Mutating a minibinder against a Rothia tetratricopeptide repeat protein

The binder covered a mostly helical surface of a tetratricopeptide repeat protein from Rothia. Leucine, isoleucine and tryptophan side chains formed a nonpolar patch there, accompanied by asparagines, several negatively charged aspartates and a neighbouring loop.

Target sequence: TAWSKIRREKEIDPKTYAQAQLGLGTAYAESGKPDQAIKTWSSISHDDDPKTYADAQLNLGNTYDDLGKLDEAIKTWSSISHDDDPETYA

Starting binder, 87 residues: LEELVKFLKKRIEMSESQLRVFESMPSLAKKAARFSKLLSKFKSAVSSFAEAVAAQKAGSGKYSEAEVYKLRKLARIKMSKLIYAAN

Here is the predicted structure of the unmutated complex.
């Protein structure tokens, strides 16, 4: 599938991989498949793209909270540590 | 829920520090203004949620479970907007 090709491209273009995985996880969540959404978003690392990683961890935490897993939600949200150099975001 | 309130209050503290950084940089003036507005809304939502959790723990009956849930979700929404604005 197209997503299988994106896994191979993680080593070549990590940002595009991260953005694709974010979109795929969102599609799973919108289809009522939160376990698959969690798996997909968990594959995104900070090194792939810090901006997309923060979005993925936010979605992960929200999904854990919706499932009644508050400890996991807090742990996940706590991993959202932003670079204190705001020029990275300008 | 007390753990969530504690976490949200810590997030406010981190966000206050982040806002001061944005404010120190003229090139980020618009971002700082938007972030400041969102942070104010986040602080208000957390304050309301914290009050409801405290009242529920005290057994006062002032807030239903549905009302506490609504305040929890509102605080969560405001946190998301704030994190997005920082990125």
């Amino acid at each position: 599938t197209a997503w299988s090709k994106i896994r191979r491209e993680k080593e070549i273009d990590p940002k595009t991989y991260a953005q694709a995985q974010l979109g795929l996880g969102t599609a799973y969540a919108e289809s009522g498949k939160p376990d698959q959404a969690i798996k997909t978003w968990s594959s995104i690392s900070h090194d792939d793209d810090p901006k997309t990683y923060a979005d993925a961890q936010l979605n992960l935490g929200n999904t854990y909270d919706d499932l009644g897993k508050l400890d996991e939600a807090i742990k996940t949200w706590s991993s959202i540590s932003h670079d204190d150099d705001p020029e990275t975001y300008a | 829920l007390e753990e969530l309130v504690k976490f949200l209050k810590k997030r406010i503290e981190m966000s206050e520090s982040q806002l001061r950084v944005f404010e120190s940089m003229p090139s980020l003036a618009k971002k700082a203004a938007r972030f400041s507005k969102l942070l104010s809304k986040f602080k208000s939502a957390v304050s309301s949620f914290a009050e409801a959790v405290a009242a529920q723990k005290a057994g006062s009956g002032k807030y239903s479970e549905a009302e506490v849930y609504k305040l929890r979700k509102l605080a969560r929404i405001k946190m998301s907007k704030l994190i997005y604005a920082a990125n």

The binder met this surface mainly through helices 1 and 3. All structures were computed, and every statement about binding is a prediction drawn from a modelled interface rather than a measurement. Each variant was made from, and compared with, the best design so far, called the reference.

1. Glu51Lys, in binder helix 2, left predicted binding about the same. Neither the glutamate nor the lysine made steady contact with the target. A positive charge can complement an acidic surface, but this one was probably too remote to matter. The starting design remained the reference.

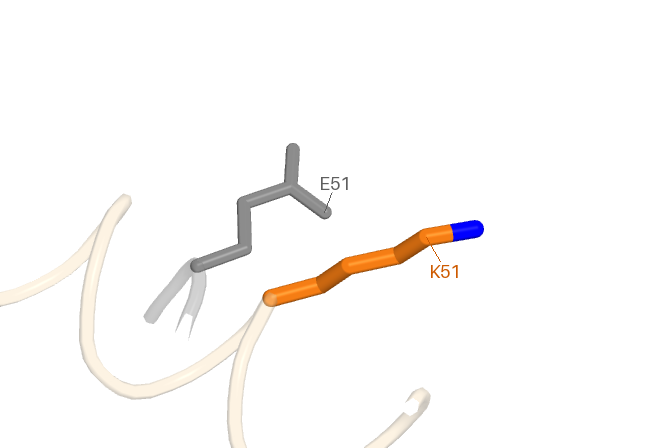
Glu51Lys is shown with the old side chain gray and the new one orange; target residues, blue in close-ups, are too distant to appear here. Each close-up shows one of several predicted models, with close polar atoms joined by dashes; a bond that most other predictions lack is treated as absent in the text.

2. Met25Phe, in the loop after binder helix 1, was predicted to bind about as well as the reference and was not kept. Methionine had rested against target Pro86, whereas phenylalanine lay against target Tyr89. One nonpolar contact seems to have replaced another of similar value.

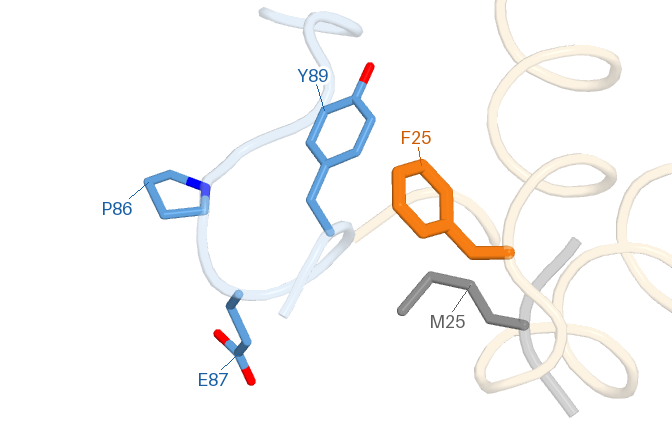
Met25Phe is shown with target Pro86, Glu87 and Tyr89.

3. Arg72Gln, in binder helix 3, made no clear difference to predicted binding. The salt bridge to target Asp65 became a hydrogen bond. Meanwhile, binder Lys73 gained a salt bridge to Asp65, and binder Arg76 and Ser80 gained hydrogen bonds to target Asn62, the former to its backbone. These neighbours may have compensated, and the reference stood.

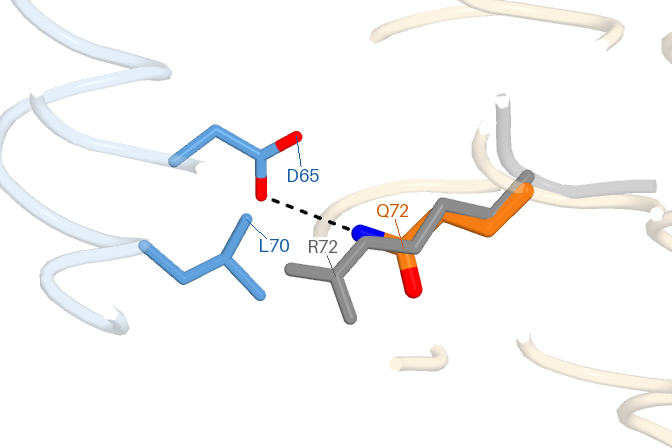
Arg72Gln is shown with target Asp65 and Leu70.

4. With Ala55Ser, in binder helix 2, predicted binding was essentially unchanged. Neither residue held a contact with the target, so the added hydroxyl had no partner across the interface. Alanine was retained.

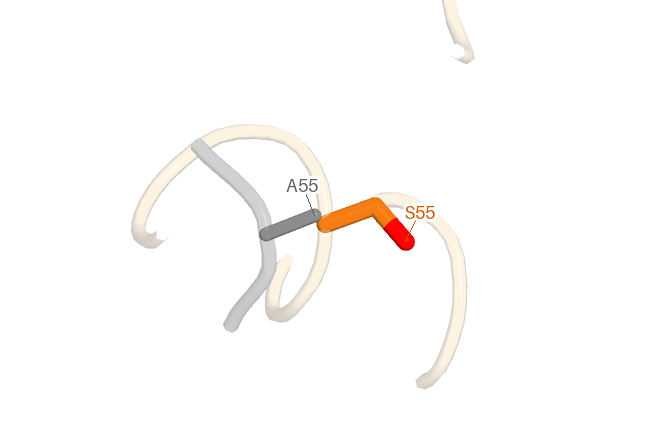
Ala55Ser is shown with no target residue near enough to draw.

5. Leu28Tyr, in the loop between binder helices 1 and 2, was predicted to bind neither better nor worse. Leucine had made no lasting contact, while tyrosine reached target Pro86. Aromatic rings often pack well against proline, but this contact apparently added little, and the mutation was set aside.

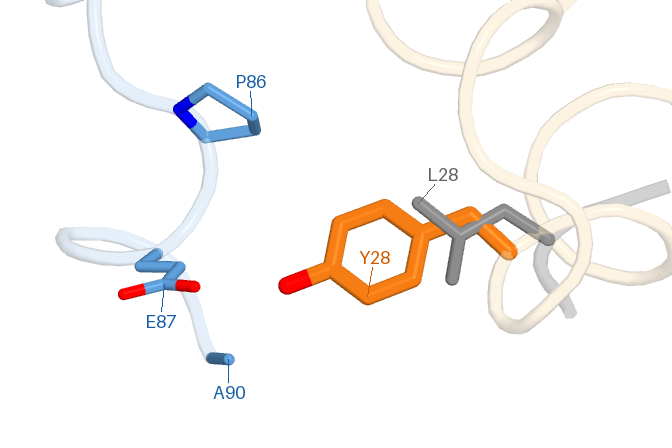
Leu28Tyr is shown with target Pro86, Glu87 and Ala90.

6. The Phe22Leu variant, altered in binder helix 1, roughly matched the reference in predicted binding and did not replace it. Neither side chain engaged the target consistently, which suggests that the aromatic ring was dispensable in this design.

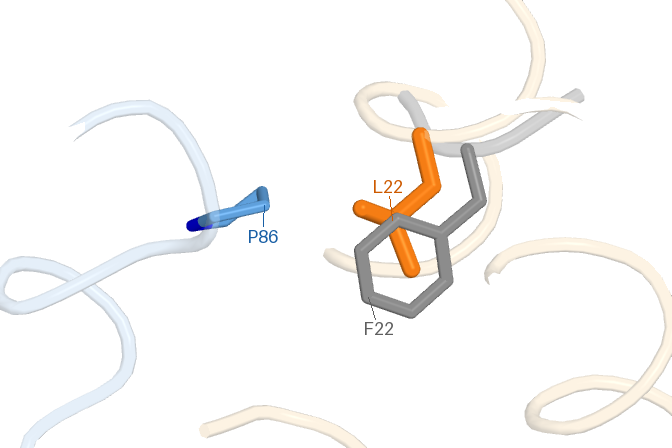
Phe22Leu is shown with target Pro86.

7. Ser80Leu, in binder helix 3, was predicted to bind far worse. Serine had fitted against target Leu58, but the leucine variant could not be placed reliably on the target, leaving its contacts unknown. Although leucine suits a nonpolar neighbour chemically, it probably needed more room than this site offered. It was rejected.

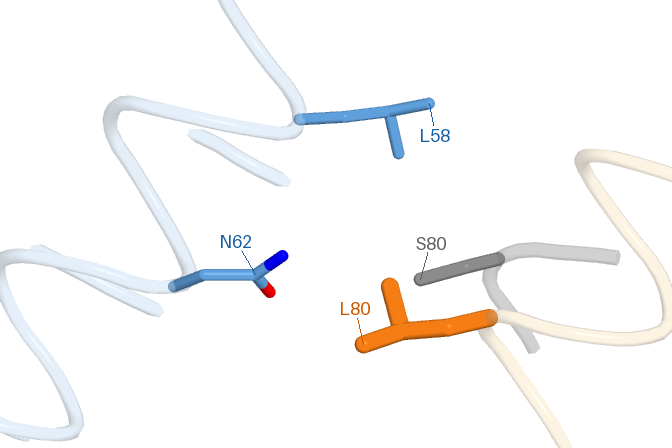
Ser80Leu is shown with target Leu58 and Asn62.

8. Predicted binding held roughly steady with Lys31His, in binder helix 2. Lysine had only grazed target Tyr89, and histidine made no persistent contact. Elsewhere, binder Met14 settled against target Ser81. Neither change appeared to carry much weight, and lysine stayed.

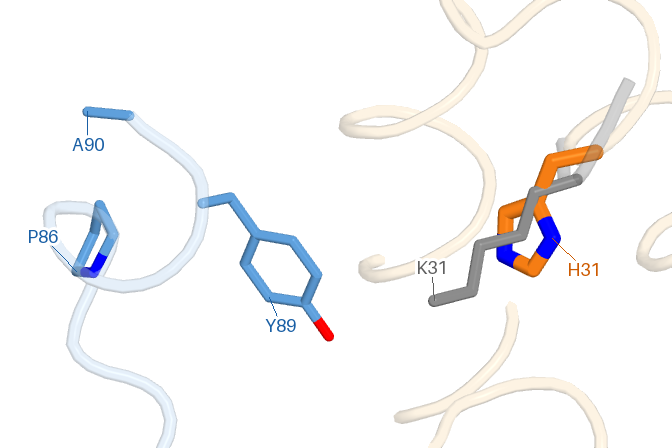
Lys31His is shown with target Pro86, Tyr89 and Ala90.

9. Val21Ala, in binder helix 1, was predicted to bind much like the reference and was not adopted. Valine had packed against target Pro86, a contact the shorter alanine lost. Together with the results at binder positions 25 and 28, this suggested that individual contacts with that proline contributed little.

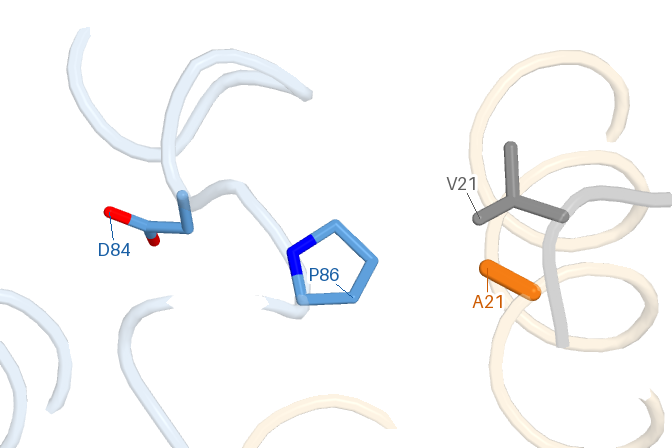
Val21Ala is shown with target Asp84 and Pro86.

10. For Arg76Trp, in binder helix 3, the prediction was far worse binding. Arginine had formed salt bridges with target Asp65 and Asp66, hydrogen-bonded to target Asn62, and packed against that asparagine and target Trp77. The variant gave no trustworthy arrangement of the complex and was discarded. A broad, rigid ring may not have fitted where a flexible chain could.

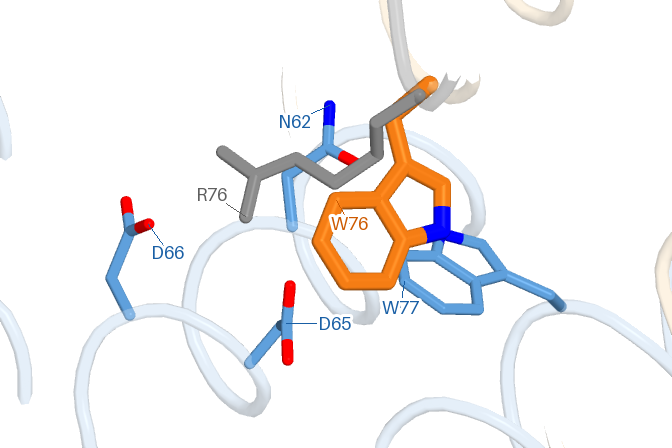
Arg76Trp, laid onto the reference pose, is shown with target Asn62, Asp65, Asp66 and Trp77.

11. Arg76Thr, at the same binder position, was predicted to bind about as well as the reference. Threonine kept the packing against target Trp77 but lost arginine's other contacts. Binder Lys73 gained a salt bridge to target Asp65, while binder Ser80 and Tyr84 gained hydrogen bonds to target Asn62 and Asn59, respectively. The charge at position 76 therefore seemed replaceable, perhaps because neighbours supplied other polar contacts. Arginine remained in the reference.

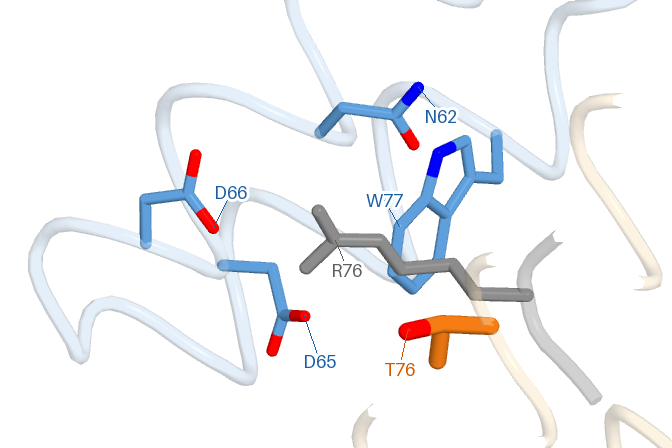
Arg76Thr is shown with target Asn62, Asp65, Asp66 and Trp77.

12. Arg76Tyr made predicted binding far worse and was dropped. No dependable model of the complex emerged to show what replaced arginine's salt bridges, hydrogen bond and packing. Since threonine had removed the same charge without evident cost, aromatic bulk was the likelier explanation for both tyrosine and tryptophan.

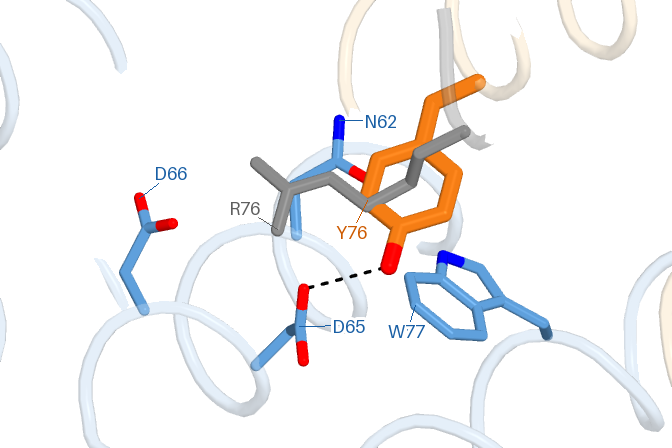
Arg76Tyr is shown with target Asn62, Asp65, Asp66 and Trp77.

13. Tyr84Arg, in binder helix 3, was predicted to bind better. Tyrosine had lain against target Asp55 and Leu58. Arginine preserved the Leu58 packing and formed a salt bridge with Asp55. Its hydrocarbon stem and positive tip plausibly suited a site where nonpolar and acidic side chains sat together. This variant became the reference.

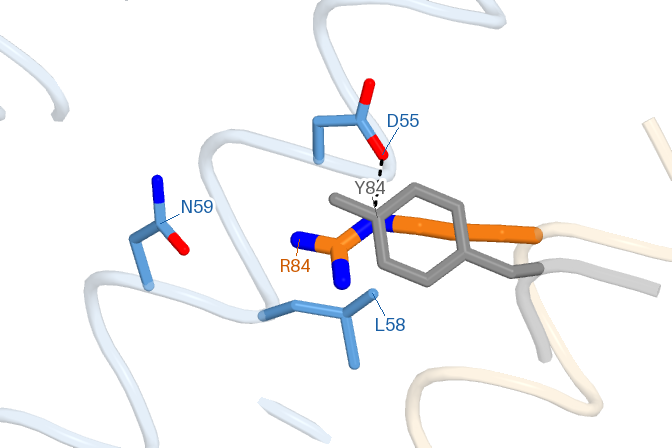
Tyr84Arg is shown with target Asp55, Leu58 and Asn59.

14. With Leu4Val, in binder helix 1, the design was predicted to bind worse. In the reference, leucine packed against target Leu70 and Trp77, whereas valine merely brushed target Ile74. Being one carbon shorter, valine probably could not reach far enough to cover this nonpolar patch. Leucine was retained.

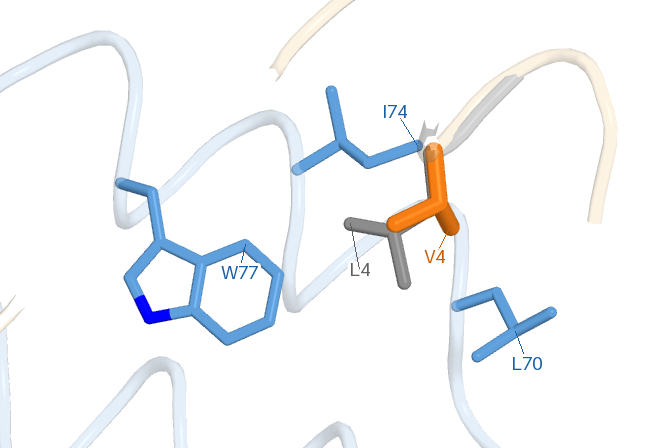
Leu4Val is shown with target Leu70, Ile74 and Trp77.

15. Ile83Arg, in binder helix 3, was predicted to bind far worse and was rejected. Isoleucine had nestled against target Leu58 and Ile80. Arginine kept the Ile80 contact and reached target Asp84, forming a salt bridge, but left Leu58. Binder Arg84 also lost its bridge to target Asp55, and the hydrogen bond from binder Arg76 moved to the backbone of target Asn62. The new ion pair apparently could not repay the disturbance of putting a charged residue at a nonpolar site.

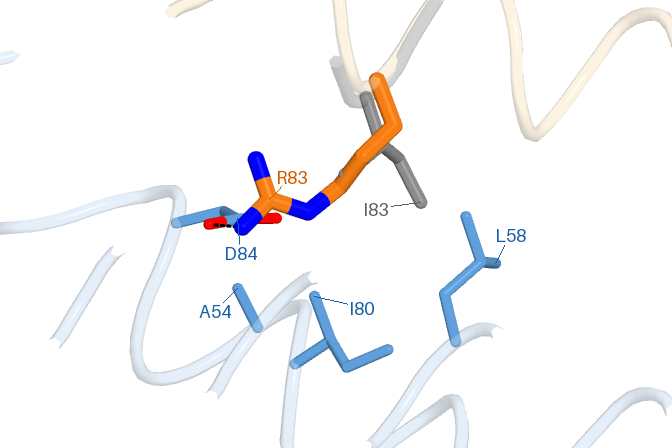
Ile83Arg is shown with target Ala54, Leu58, Ile80 and Asp84.

16. Leu1Met, at the binder's amino terminus, gave better predicted binding. Both side chains only skimmed target Leu70, so the local contacts did not explain the gain. Binder Met14 newly packed against target His82, although its contribution was uncertain. The mutation joined Tyr84Arg in the reference.

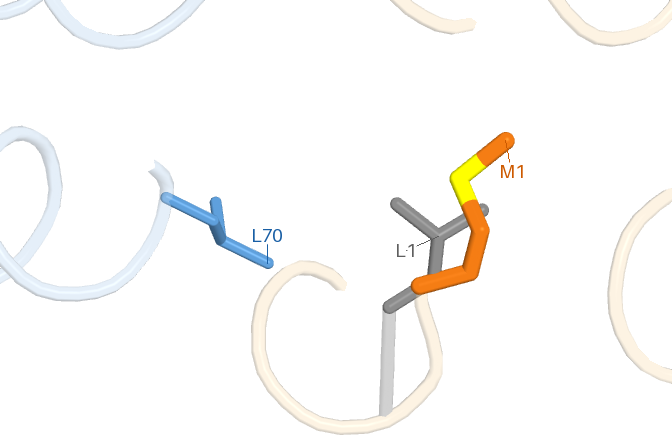
Leu1Met is shown with target Leu70.

17. Met14Asp, in binder helix 1, had little effect on predicted binding and was not carried forward. Aspartate lost methionine's packing against target His82 and found no steady partner, while binder Glu3 came to rest against target Ile74. Either the His82 contact mattered little or the new packing offset its loss.

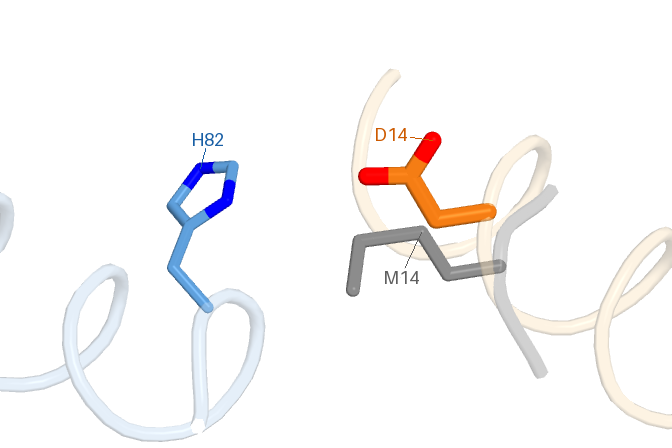
Met14Asp is shown with target His82.

18. The Met79Arg variant, altered in binder helix 3, was predicted to bind worse. Both residues packed against target Trp77, but other contacts shifted. Binder Met14 and Gln18 lost their packing on target His82, as did binder Arg76 on target Asp65. New contacts linked binder Glu3 to target Ile74, binder Met14 to target Ser81, and Arg76 to the backbone of target Asn62. Partly burying a charge beside the tryptophan may have been costly, and methionine stayed.

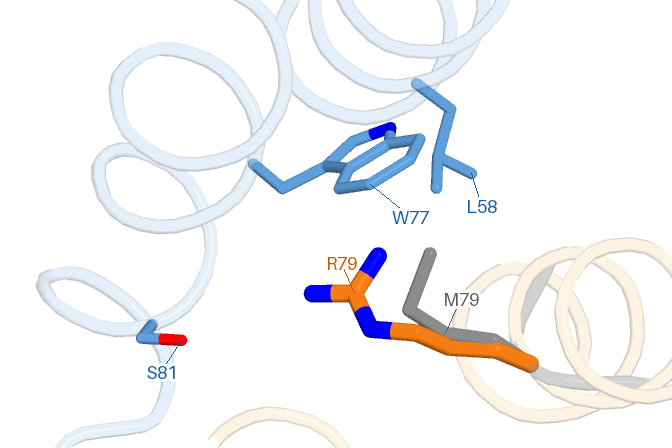
Met79Arg is shown with target Leu58, Trp77 and Ser81.

19. Ser80Thr, in binder helix 3, was predicted to bind better and was kept. Threonine maintained serine's packing against target Leu58 and added a hydrogen bond to target Asn62. Binder Arg76 gained a hydrogen bond to the Asn62 backbone, and binder Asn87 gained hydrogen bonds to target Asp55 and the backbone of target Lys51. In exchange, Arg76 stopped packing against target Asp65, and binder Arg84 lost its salt bridge to Asp55. Threonine's extra methyl group may have improved the fit without the crowding suspected for leucine.

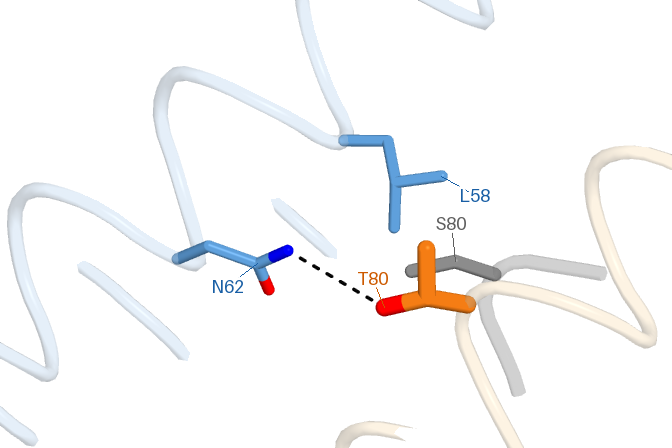
Ser80Thr is shown with target Leu58 and Asn62.

The best design overall combined Leu1Met, Ser80Thr and Tyr84Arg. Its interface was modelled with confidence, and it was predicted to bind far better than the starting design.

Final binder sequence: MEELVKFLKKRIEMSESQLRVFESMPSLAKKAARFSKLLSKFKSAVSSFAEAVAAQKAGSGKYSEAEVYKLRKLARIKMTKLIRAAN

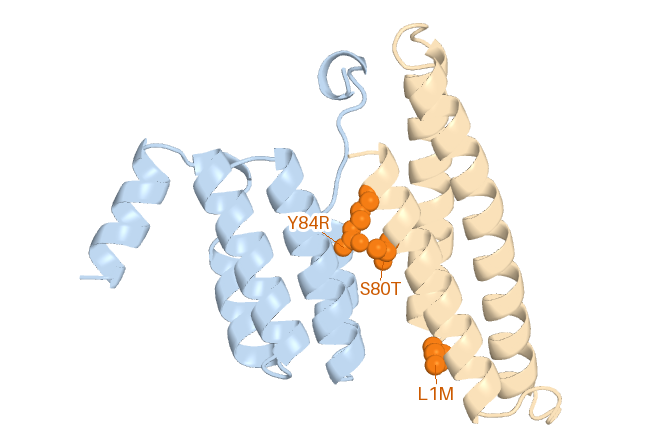
The final complex is shown with the target pale blue, the binder pale orange, and the side chains from Leu1Met, Ser80Thr and Tyr84Arg as orange spheres.

The predictions favoured a binder that covered the target's nonpolar patch with helices 1 and 3. Binder Leu4 reached target Leu70, binder Met79 lay against target Trp77, and binder Ile83 met target Leu58 and Ile80. Binder Phe7 also covered target Ile74, Trp77 and Ser78, although it was never varied. At binder position 80, the preference was for a small hydroxyl-bearing residue, with threonine ahead of serine. Methionine was favoured at position 1 for no evident structural reason.

Around that patch, positive side chains suited the acidic surface. Binder Arg72, Lys73 and Arg76 faced target Asp65 and Asp66, though glutamine at 72 or threonine at 76 served about equally well. Arginine was preferred to tyrosine at binder position 84, where it ended up packing against target Leu58 and hydrogen-bonding to target Asn59, so its value may not have rested on a salt bridge alone. Changes in helix 2 or near target Pro86 offered little. The predictions argued against shortening binder Leu4, placing arginine at position 79 or 83, enlarging position 80 to leucine, or putting a large aromatic ring at position 76.